# Binder recognition of a Flavobacteriales acylphosphatase

Target, acylphosphatase from Flavobacteriales: MKSQKIKVRGTVQGVYFRKYTQAKAEELKLKGWVANRLDGSVDILAMGDSDTLEQFKKWLWTGSPGSMVGSVAAEETNPQELEGFSIIDTF

Starting minibinder: SKEKIIEILIKLGEETEKEFKGIEDLEDKADFLLFVVRENDQKALIEKIEKKIGIGKFMLILKEKIKKAKTAKEAMKIFAEVALSL

Structure prediction before any mutation:
Amino acid sequence: MKSQKIKVRGTVQGVYFRKYTQAKAEELKLKGWVANRLDGSVDILAMGDSDTLEQFKKWLWTGSPGSMVGSVAAEETNPQELEGFSIIDTF
Amino acid sequence: SKEKIIEILIKLGEETEKEFKGIEDLEDKADFLLFVVRENDQKALIEKIEKKIGIGKFMLILKEKIKKAKTAKEAMKIFAEVALSL
Repeated sequence: MKSQKIKVRGTVQGVYFRKYTQAKAEELKLKGWVANRLDGSVDILAMGDSDTLEQFKKWLWTGSPGSMVGSVAAEETNPQELEGFSIIDTF
Repeated sequence: SKEKIIEILIKLGEETEKEFKGIEDLEDKADFLLFVVRENDQKALIEKIEKKIGIGKFMLILKEKIKKAKTAKEAMKIFAEVALSL
């Protein structure tokens, strides 16, 4: 199991990006969370196998129908004990 | 004009009341309002928000201020008032 912290920048707030991200992550059976950030970006924690995480990151460039994704930046992180994939409050 | 923008947003609130009422989470309500505004030809207002404080900070302020709003109409009036005060 791999764990990645991902920052998505662009027009990604007010376009249902978090909802579409949760749906995609659930489809891929990833664990983690997605949140809006005060700088206008979206942060994601995603845990799953390496190939699935690459599919997920590729999808993030598409995002929701109304989004315009300008960057997807990921870094490795330590896995956490989480169940499912949740939307959490802005932090 | 500011008065015209307020009227437009209030009308958008009235037109989307059913969808708004179906949303329980406060941050999701704020996200919905911005989505509706983006979809209804308010680019100049959105650009003003982005240049003045950024969408991220606006969304947090909006979320806090719409806590007491019971209808989409009330929430959109708050949206307009916050945006126009920038």

All structures and binding effects described here come from computation and would need to be confirmed by experiment.

## Helix 4 and the approach to helix 2

Round 1 makes the swap Leu60Phe in the binder's helix 4, where leucine rests against the target's Leu38. Predicted affinity is much higher, and this design becomes the template for subsequent swaps. Phenylalanine keeps that contact and also reaches the target's Thr90, probably because its broad ring covers more surface.

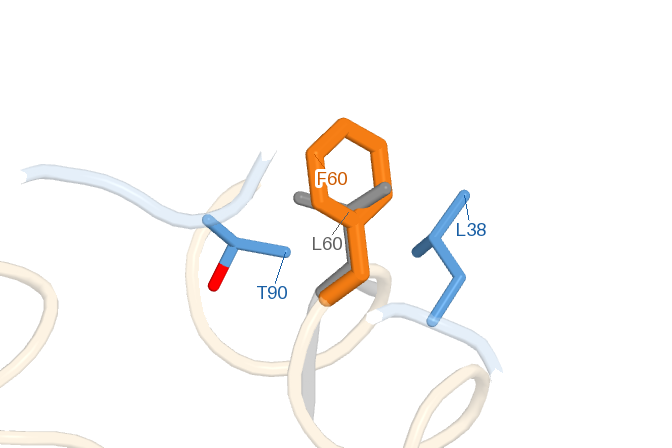
Leu60Phe beside target Leu38 and Thr90, with the old side chain in gray, the new one in orange and target residues in blue. The close-ups each come from a single predicted structure, whose polar contacts are dashed; a bond that most other predictions lack is treated as absent in the text.

Round 2 combines Glu27Leu/Arg38Thr/Lys57Trp. In helix 2, Glu27 forms a salt bridge with target Arg18 and hydrogen-bonds to Thr90, while Arg38 bonds to the backbone of target Gln13. Lys57, in helix 4, pairs backbone to backbone with target Leu38. The variant is predicted to bind far more weakly. It has no reliable placement, and although lost polar contacts may matter, no single swap can be blamed.

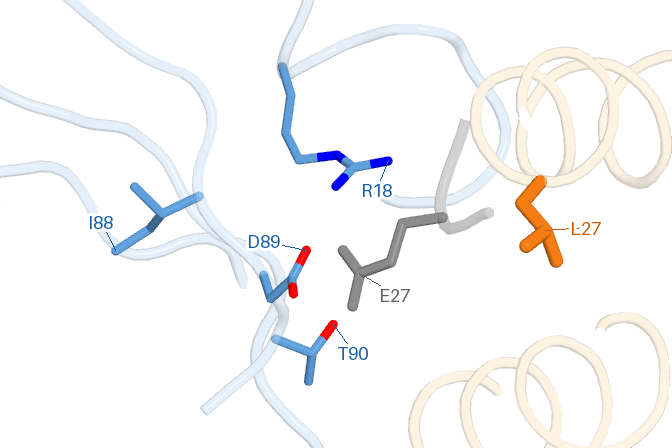
Glu27Leu overlaid on the template's pose, with target Arg18, Asp89 and Thr90.

Round 3 tries Asp25Leu in a binder loop, where aspartate lies near the like charge of target Asp89. Predicted affinity is much lower. Leucine finds no lasting partner, and binder Asp31 loses its hydrogen bond to the backbone of target Tyr16. A small shift in the fit may outweigh any relief from repulsion.

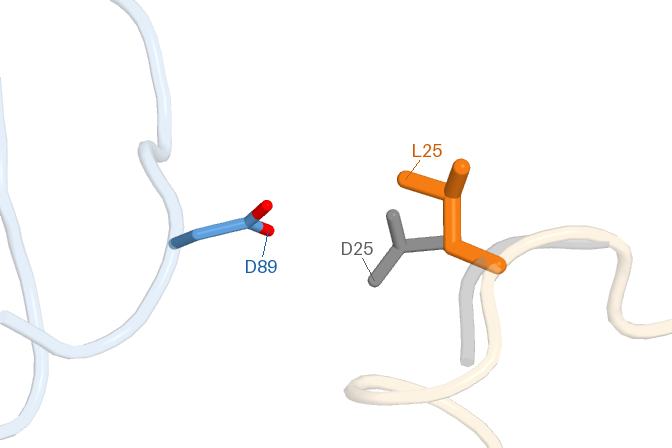
Asp25Leu near target Asp89.

Leu9Met/Leu34Phe/Phe60Lys make up round 4. Leu9, in helix 1, has no regular target contact; Leu34, in helix 2, lies against target Gly14; and Phe60 covers target Leu38 and Thr90. This combination is predicted to bind much more weakly, and its position on the target is uncertain. Crowding at Gly14 and loss of the ring are both possible causes.

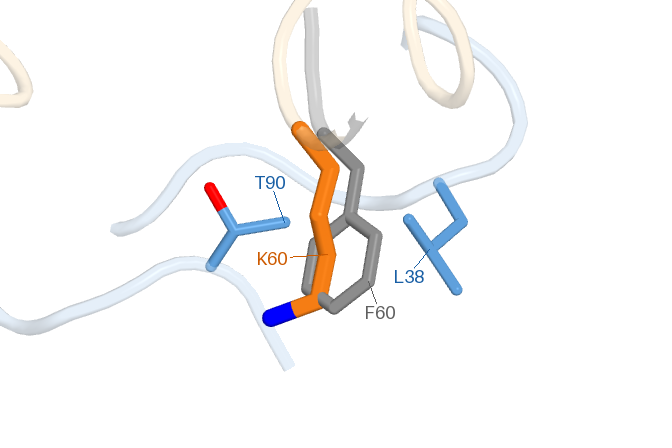
Phe60Lys with target Leu38 and Thr90.

Round 5 isolates Phe60Lys, again replacing the ring over target Leu38 and Thr90. Predicted affinity is far lower. Lysine still meets Leu38 but misses Thr90, suggesting that a flexible, charged chain covers this patch poorly. This swap alone could account for the previous result.

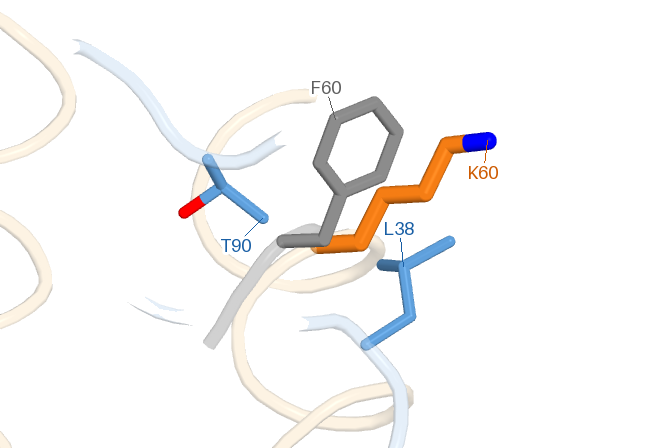
The single swap Phe60Lys beside target Leu38 and Thr90.

In round 6, Glu27Tyr replaces the binder's link to target Arg18 and Thr90, a carboxylate that also sits close to Asp89. The design is predicted to bind far more weakly. No dependable arrangement emerges; tyrosine cannot form the salt bridge and may be too bulky here.

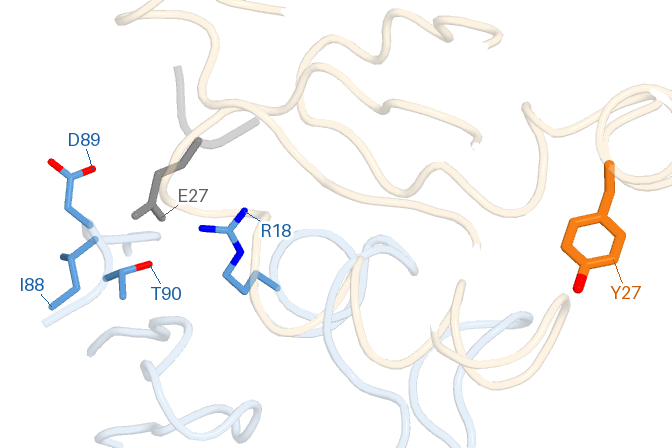
Glu27Tyr superposed on the template's pose, with target Arg18, Asp89 and Thr90.

Round 7 returns to the ring lying on target Leu38 and Thr90 with Phe60Ile. Predicted affinity is lower. Isoleucine touches both residues, but binder Asp31 loses its bond to the target's Tyr16 backbone. Hydrophobicity alone seems insufficient, and a flat ring may seat the binder better than a branched chain.

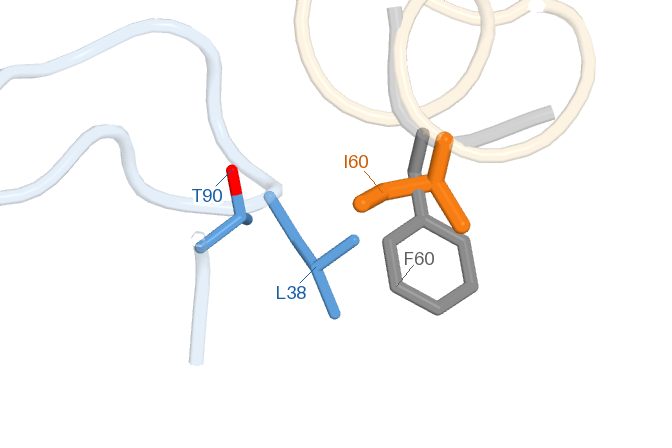
Phe60Ile against target Leu38 and Thr90.

## Helix 2 and the target's Gln13–Tyr16 loop

Round 8 tests Phe32Lys in helix 2, where phenylalanine only grazes target Tyr16. Predicted affinity is essentially unchanged, and the template stays. Lysine hydrogen-bonds to Tyr16 while binder Asp31 loses its bond to that residue's backbone, so the gain and loss may cancel.

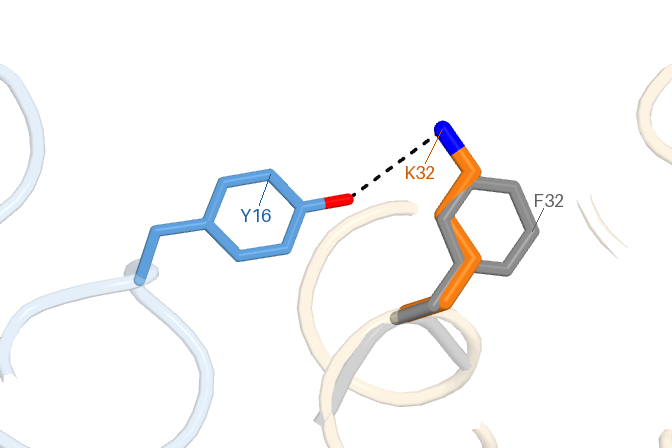
Phe32Lys next to target Tyr16.

Round 9 brings together Glu27Ile/Ile55Leu/Lys57Glu. Glu27 engages target Arg18 and Thr90, Ile55 in helix 4 brushes target Gln13, and Lys57 bonds to the target's Leu38 backbone. The result is predicted to bind much more weakly, with no trustworthy binding geometry. Removing Glu27 again accompanies a large loss, though the other swaps could contribute.

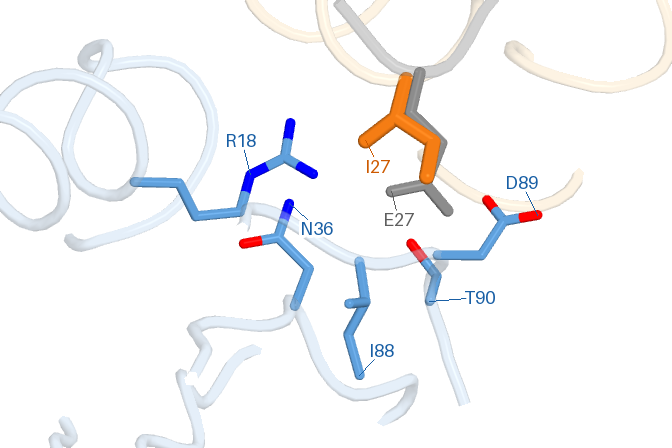
Glu27Ile with target Arg18, Asp89 and Thr90.

Round 10 applies Asp31His/Leu34Ala/Arg38Lys along helix 2. Asp31 bonds to the backbone of target Gly14 and Tyr16 and forms a salt bridge with Arg18. Leu34 rests on target Gly14, and Arg38 bonds to the target's Gln13 backbone. Predicted affinity is far lower. The complex cannot be modelled reliably, perhaps because several holds on one loop change together.

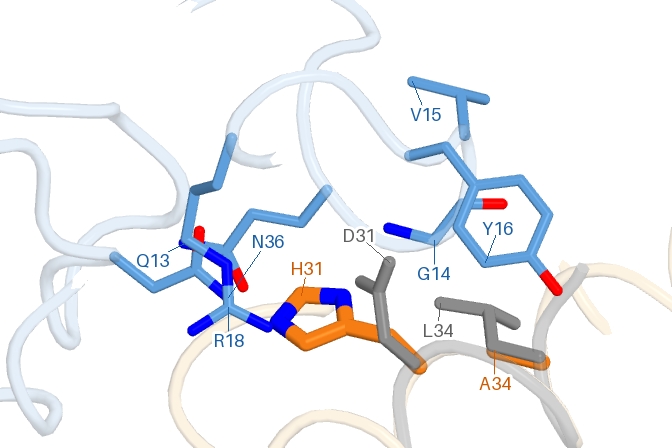
Asp31His and Leu34Ala overlaid on the template's pose, with target Gln13 through Tyr16 and Arg18.

The swaps in round 11 are Phe35Ile/Glu50Asn/Phe60Tyr. Phe35, in helix 2, leans on target Tyr16; Glu50, in helix 3, has no steady partner on the target; and Phe60 covers target Leu38 and Thr90. The variant is predicted to bind more tightly and becomes the template, carrying all three swaps forward.

Ile35 contacts target Gly14, Val15 and Tyr16, Tyr60 keeps the ring's contacts, and Asn50 remains unengaged. Binder Asp28 and Asp31 now press against target Tyr16, although Asp31 gives up its hydrogen bond to Gly14. Binder Glu27 settles against target Arg18, and Asp25 is no longer close to target Asp89. A closer fit along the loop is a plausible explanation, but no swap can be credited individually.

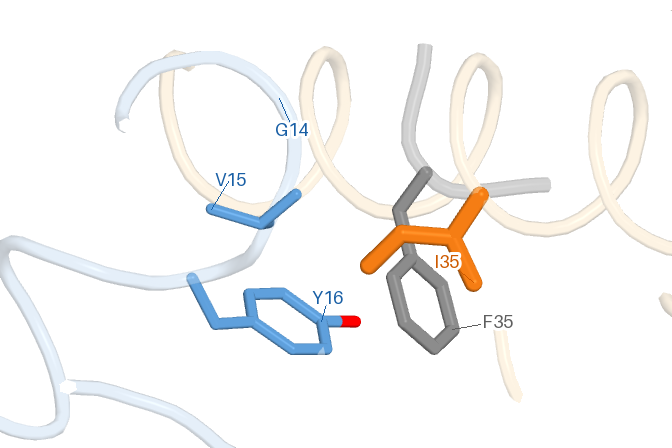
Phe35Ile against target Gly14, Val15 and Tyr16.

## Helices 2 and 4 along the target's loops

Round 12 makes Lys57Gly, at the binder residue whose backbone bonds to that of target Leu38. Predicted affinity is much lower. The bond survives, so the contacts do not explain the loss. Glycine's flexibility may destabilize helix 4.

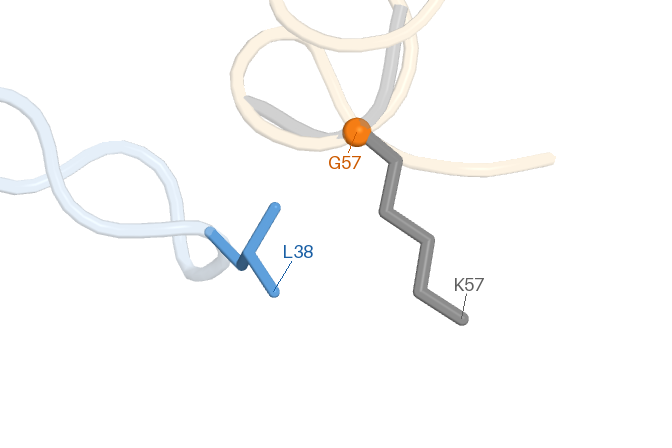
Lys57Gly beside target Leu38.

In round 13, Asp31Trp replaces a residue that nestles against target Gly14 and Tyr16, bonds to the Tyr16 backbone and pairs with Arg18. The binder is predicted to bind far more weakly, and its placement becomes uncertain. A large neutral indole probably cannot fit where a short carboxylate satisfies both a backbone amide and a positive charge.

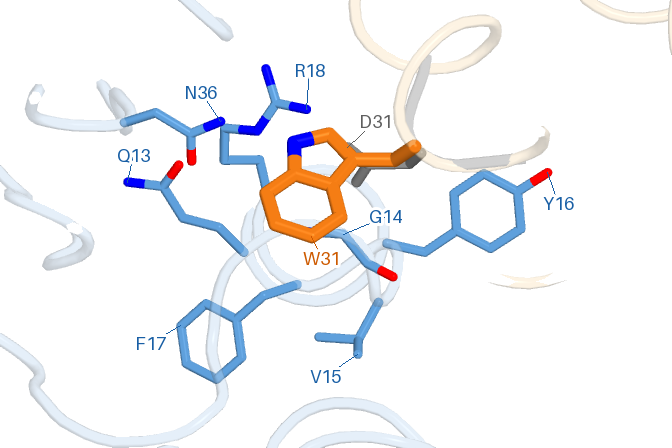
Asp31Trp superposed on the template's pose, with target Gln13 through Arg18.

Round 14 examines Arg38Trp; in this template, the binder's arginine only skims target Gly14 and Val15. Predicted affinity is much lower. Tryptophan makes no persistent target contact. Such light contacts hardly explain so large a loss, though arginine's charge or flexible reach may matter.

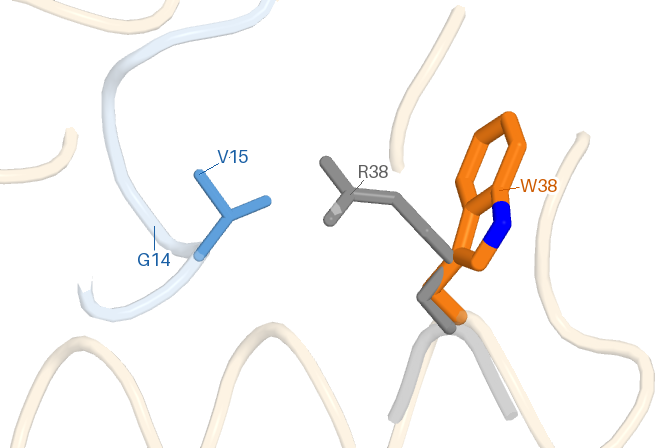
Arg38Trp near target Gly14 and Val15.

With Tyr60Thr, round 15 changes the side chain spanning target Leu38 and Thr90. This design is predicted to bind far more weakly and has no well-defined docking position. Threonine retains a hydroxyl but is probably too short to cover the patch, consistent with a preference for an aromatic ring.

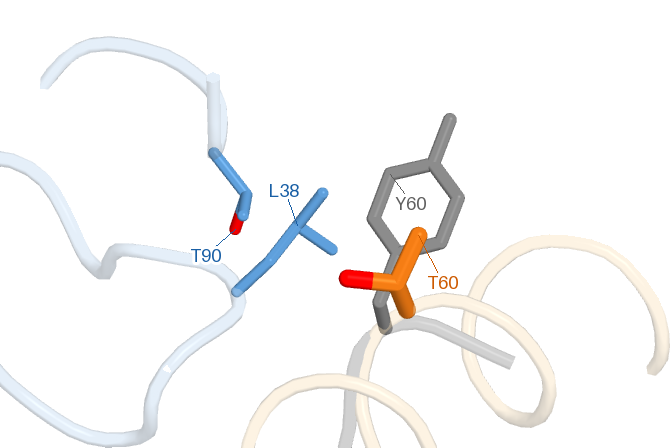
Tyr60Thr with target Leu38 and Thr90.

## The loop at position 25 and the two contacting helices

Round 16 makes Asp25Leu in the current template, where aspartate has no consistent target contact. Predicted affinity is much higher, and the variant becomes the template. Leu25 lightly touches target Gln22 and Ile87. Binder Glu27 gains contact with target Ile87 while losing its Arg18 salt bridge and Thr90 hydrogen bonds, and binder Asp28 now lies against target Lys19.

The same swap lowered predicted affinity sharply in round 3. The templates differ only by Phe35Ile/Glu50Asn/Phe60Tyr, which may position the binder so that leucine can be accommodated and its neighbours can repack.

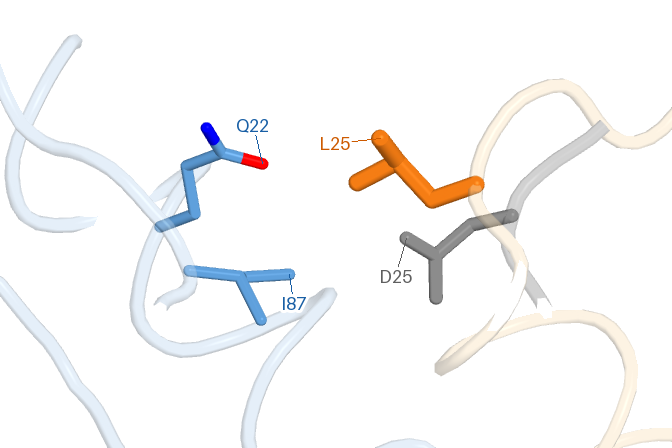
Asp25Leu near target Gln22 and Ile87.

Round 17 introduces Asp31Leu/Lys57Arg/Met59Gly. Asp31 holds the target's Tyr16 backbone and Arg18, Lys57 bonds to the target's Leu38 backbone, and Met59 in helix 4 covers target Gly14. Predicted affinity is far lower, and no reliable complex results. Losing the carboxylate is a likely factor, as with Asp31Trp, but the effects cannot be separated.

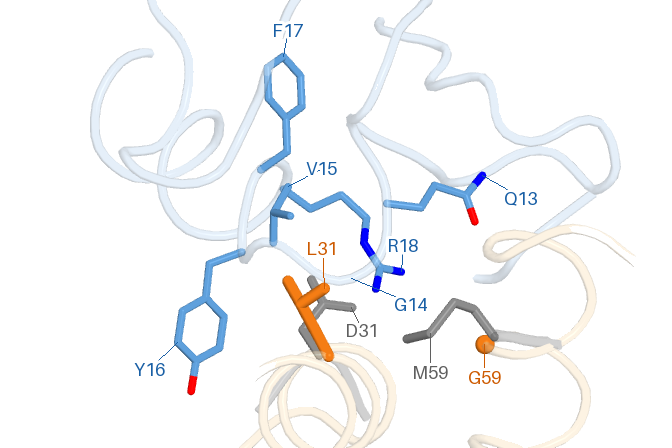
Asp31Leu and Met59Gly overlaid on the template's pose, with target Gln13 through Arg18.

Round 18 joins Ile35Gln/Lys57Trp/Tyr60Ser. Ile35 rests on target Val15 and Tyr16, Lys57 pairs with the target's Leu38 backbone, and Tyr60 covers target Leu38 and Thr90. The combination is predicted to bind much more weakly. Its orientation is unresolved, possibly because polar residues replace hydrophobic surface on both helices.

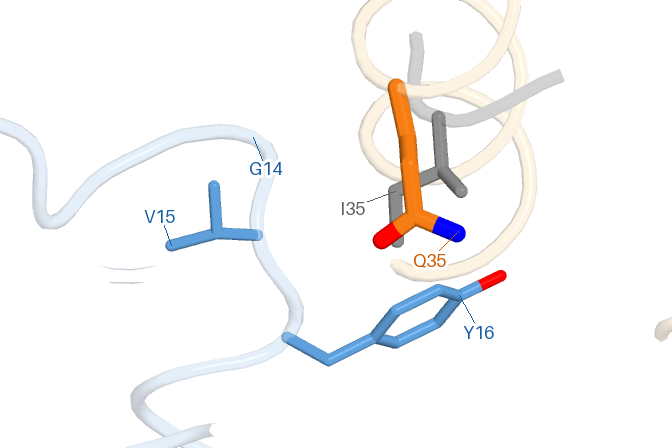
Ile35Gln with target Gly14, Val15 and Tyr16.

Round 19 tries Phe32Glu, where the binder's ring now lies against target Tyr16. Predicted affinity is lower, so the template stays. Glutamate hydrogen-bonds to Tyr16, which apparently does not repay the lost packing. The neutral result for lysine came when the ring made only glancing contact, so the difference need not be due to charge.

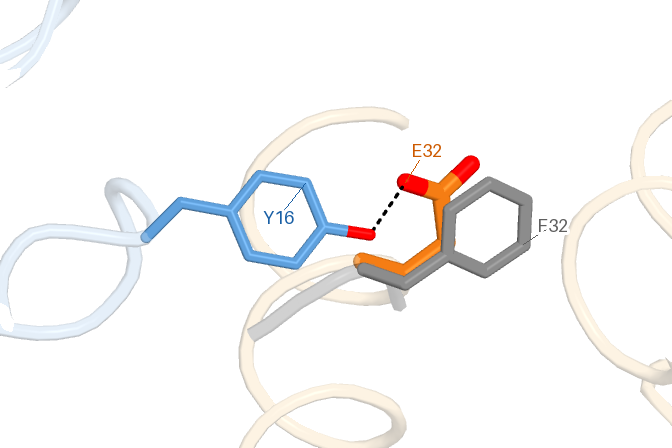
Phe32Glu next to target Tyr16.

## The interface as a whole

The best design is that of round 16, carrying Asp25Leu/Phe35Ile/Glu50Asn/Leu60Tyr. It is predicted to bind far more tightly than the starting design, with a confidently modelled interface.

Final sequence: SKEKIIEILIKLGEETEKEFKGIELLEDKADFLLIVVRENDQKALIEKINKKIGIGKFMYILKEKIKKAKTAKEAMKIFAEVALSL

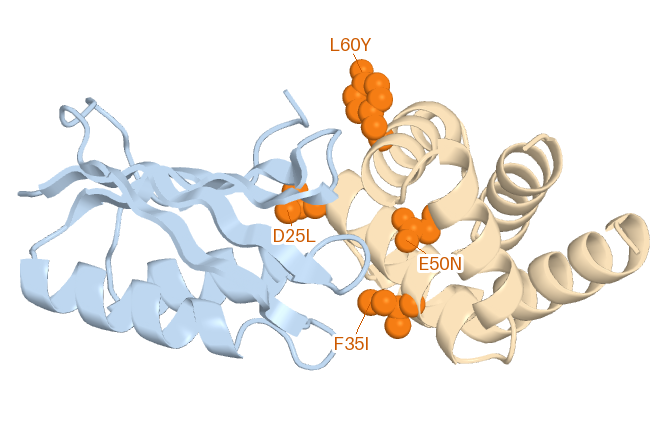
The final complex, with the target in pale blue, the binder in pale orange and side chains that differ from the start as orange spheres.

The predictions favor an aromatic ring at binder position 60, spanning target Leu38 and Thr90, over leucine, isoleucine, lysine or threonine. At the target's Gly14–Tyr16 loop they favor a short carboxylate, binder Asp31, that reaches both the Tyr16 backbone and Arg18. The binder's hydrophobic Phe32, Leu34, Ile35 and Met59 pack around this loop, though only position 32 is tested alone.

The predictions also favor keeping binder Glu27 beside target Arg18, Arg38 at the target's Gly14 backbone, and Lys57 where the binder's backbone meets target Leu38. Glu27 loses its salt bridge in the best design, so its value may lie in fit as well as charge. Binder Lys63 forms a salt bridge with target Asp89, but its contribution is untested.

Swaps to avoid, on these predictions, include bulky aromatics at binder positions 27, 31 and 38, glycine at 57 and glutamate at 32. Leucine at 25 is favored only after the accompanying changes at 35, 50 and 60, so a side chain's value here depends on the rest of the interface.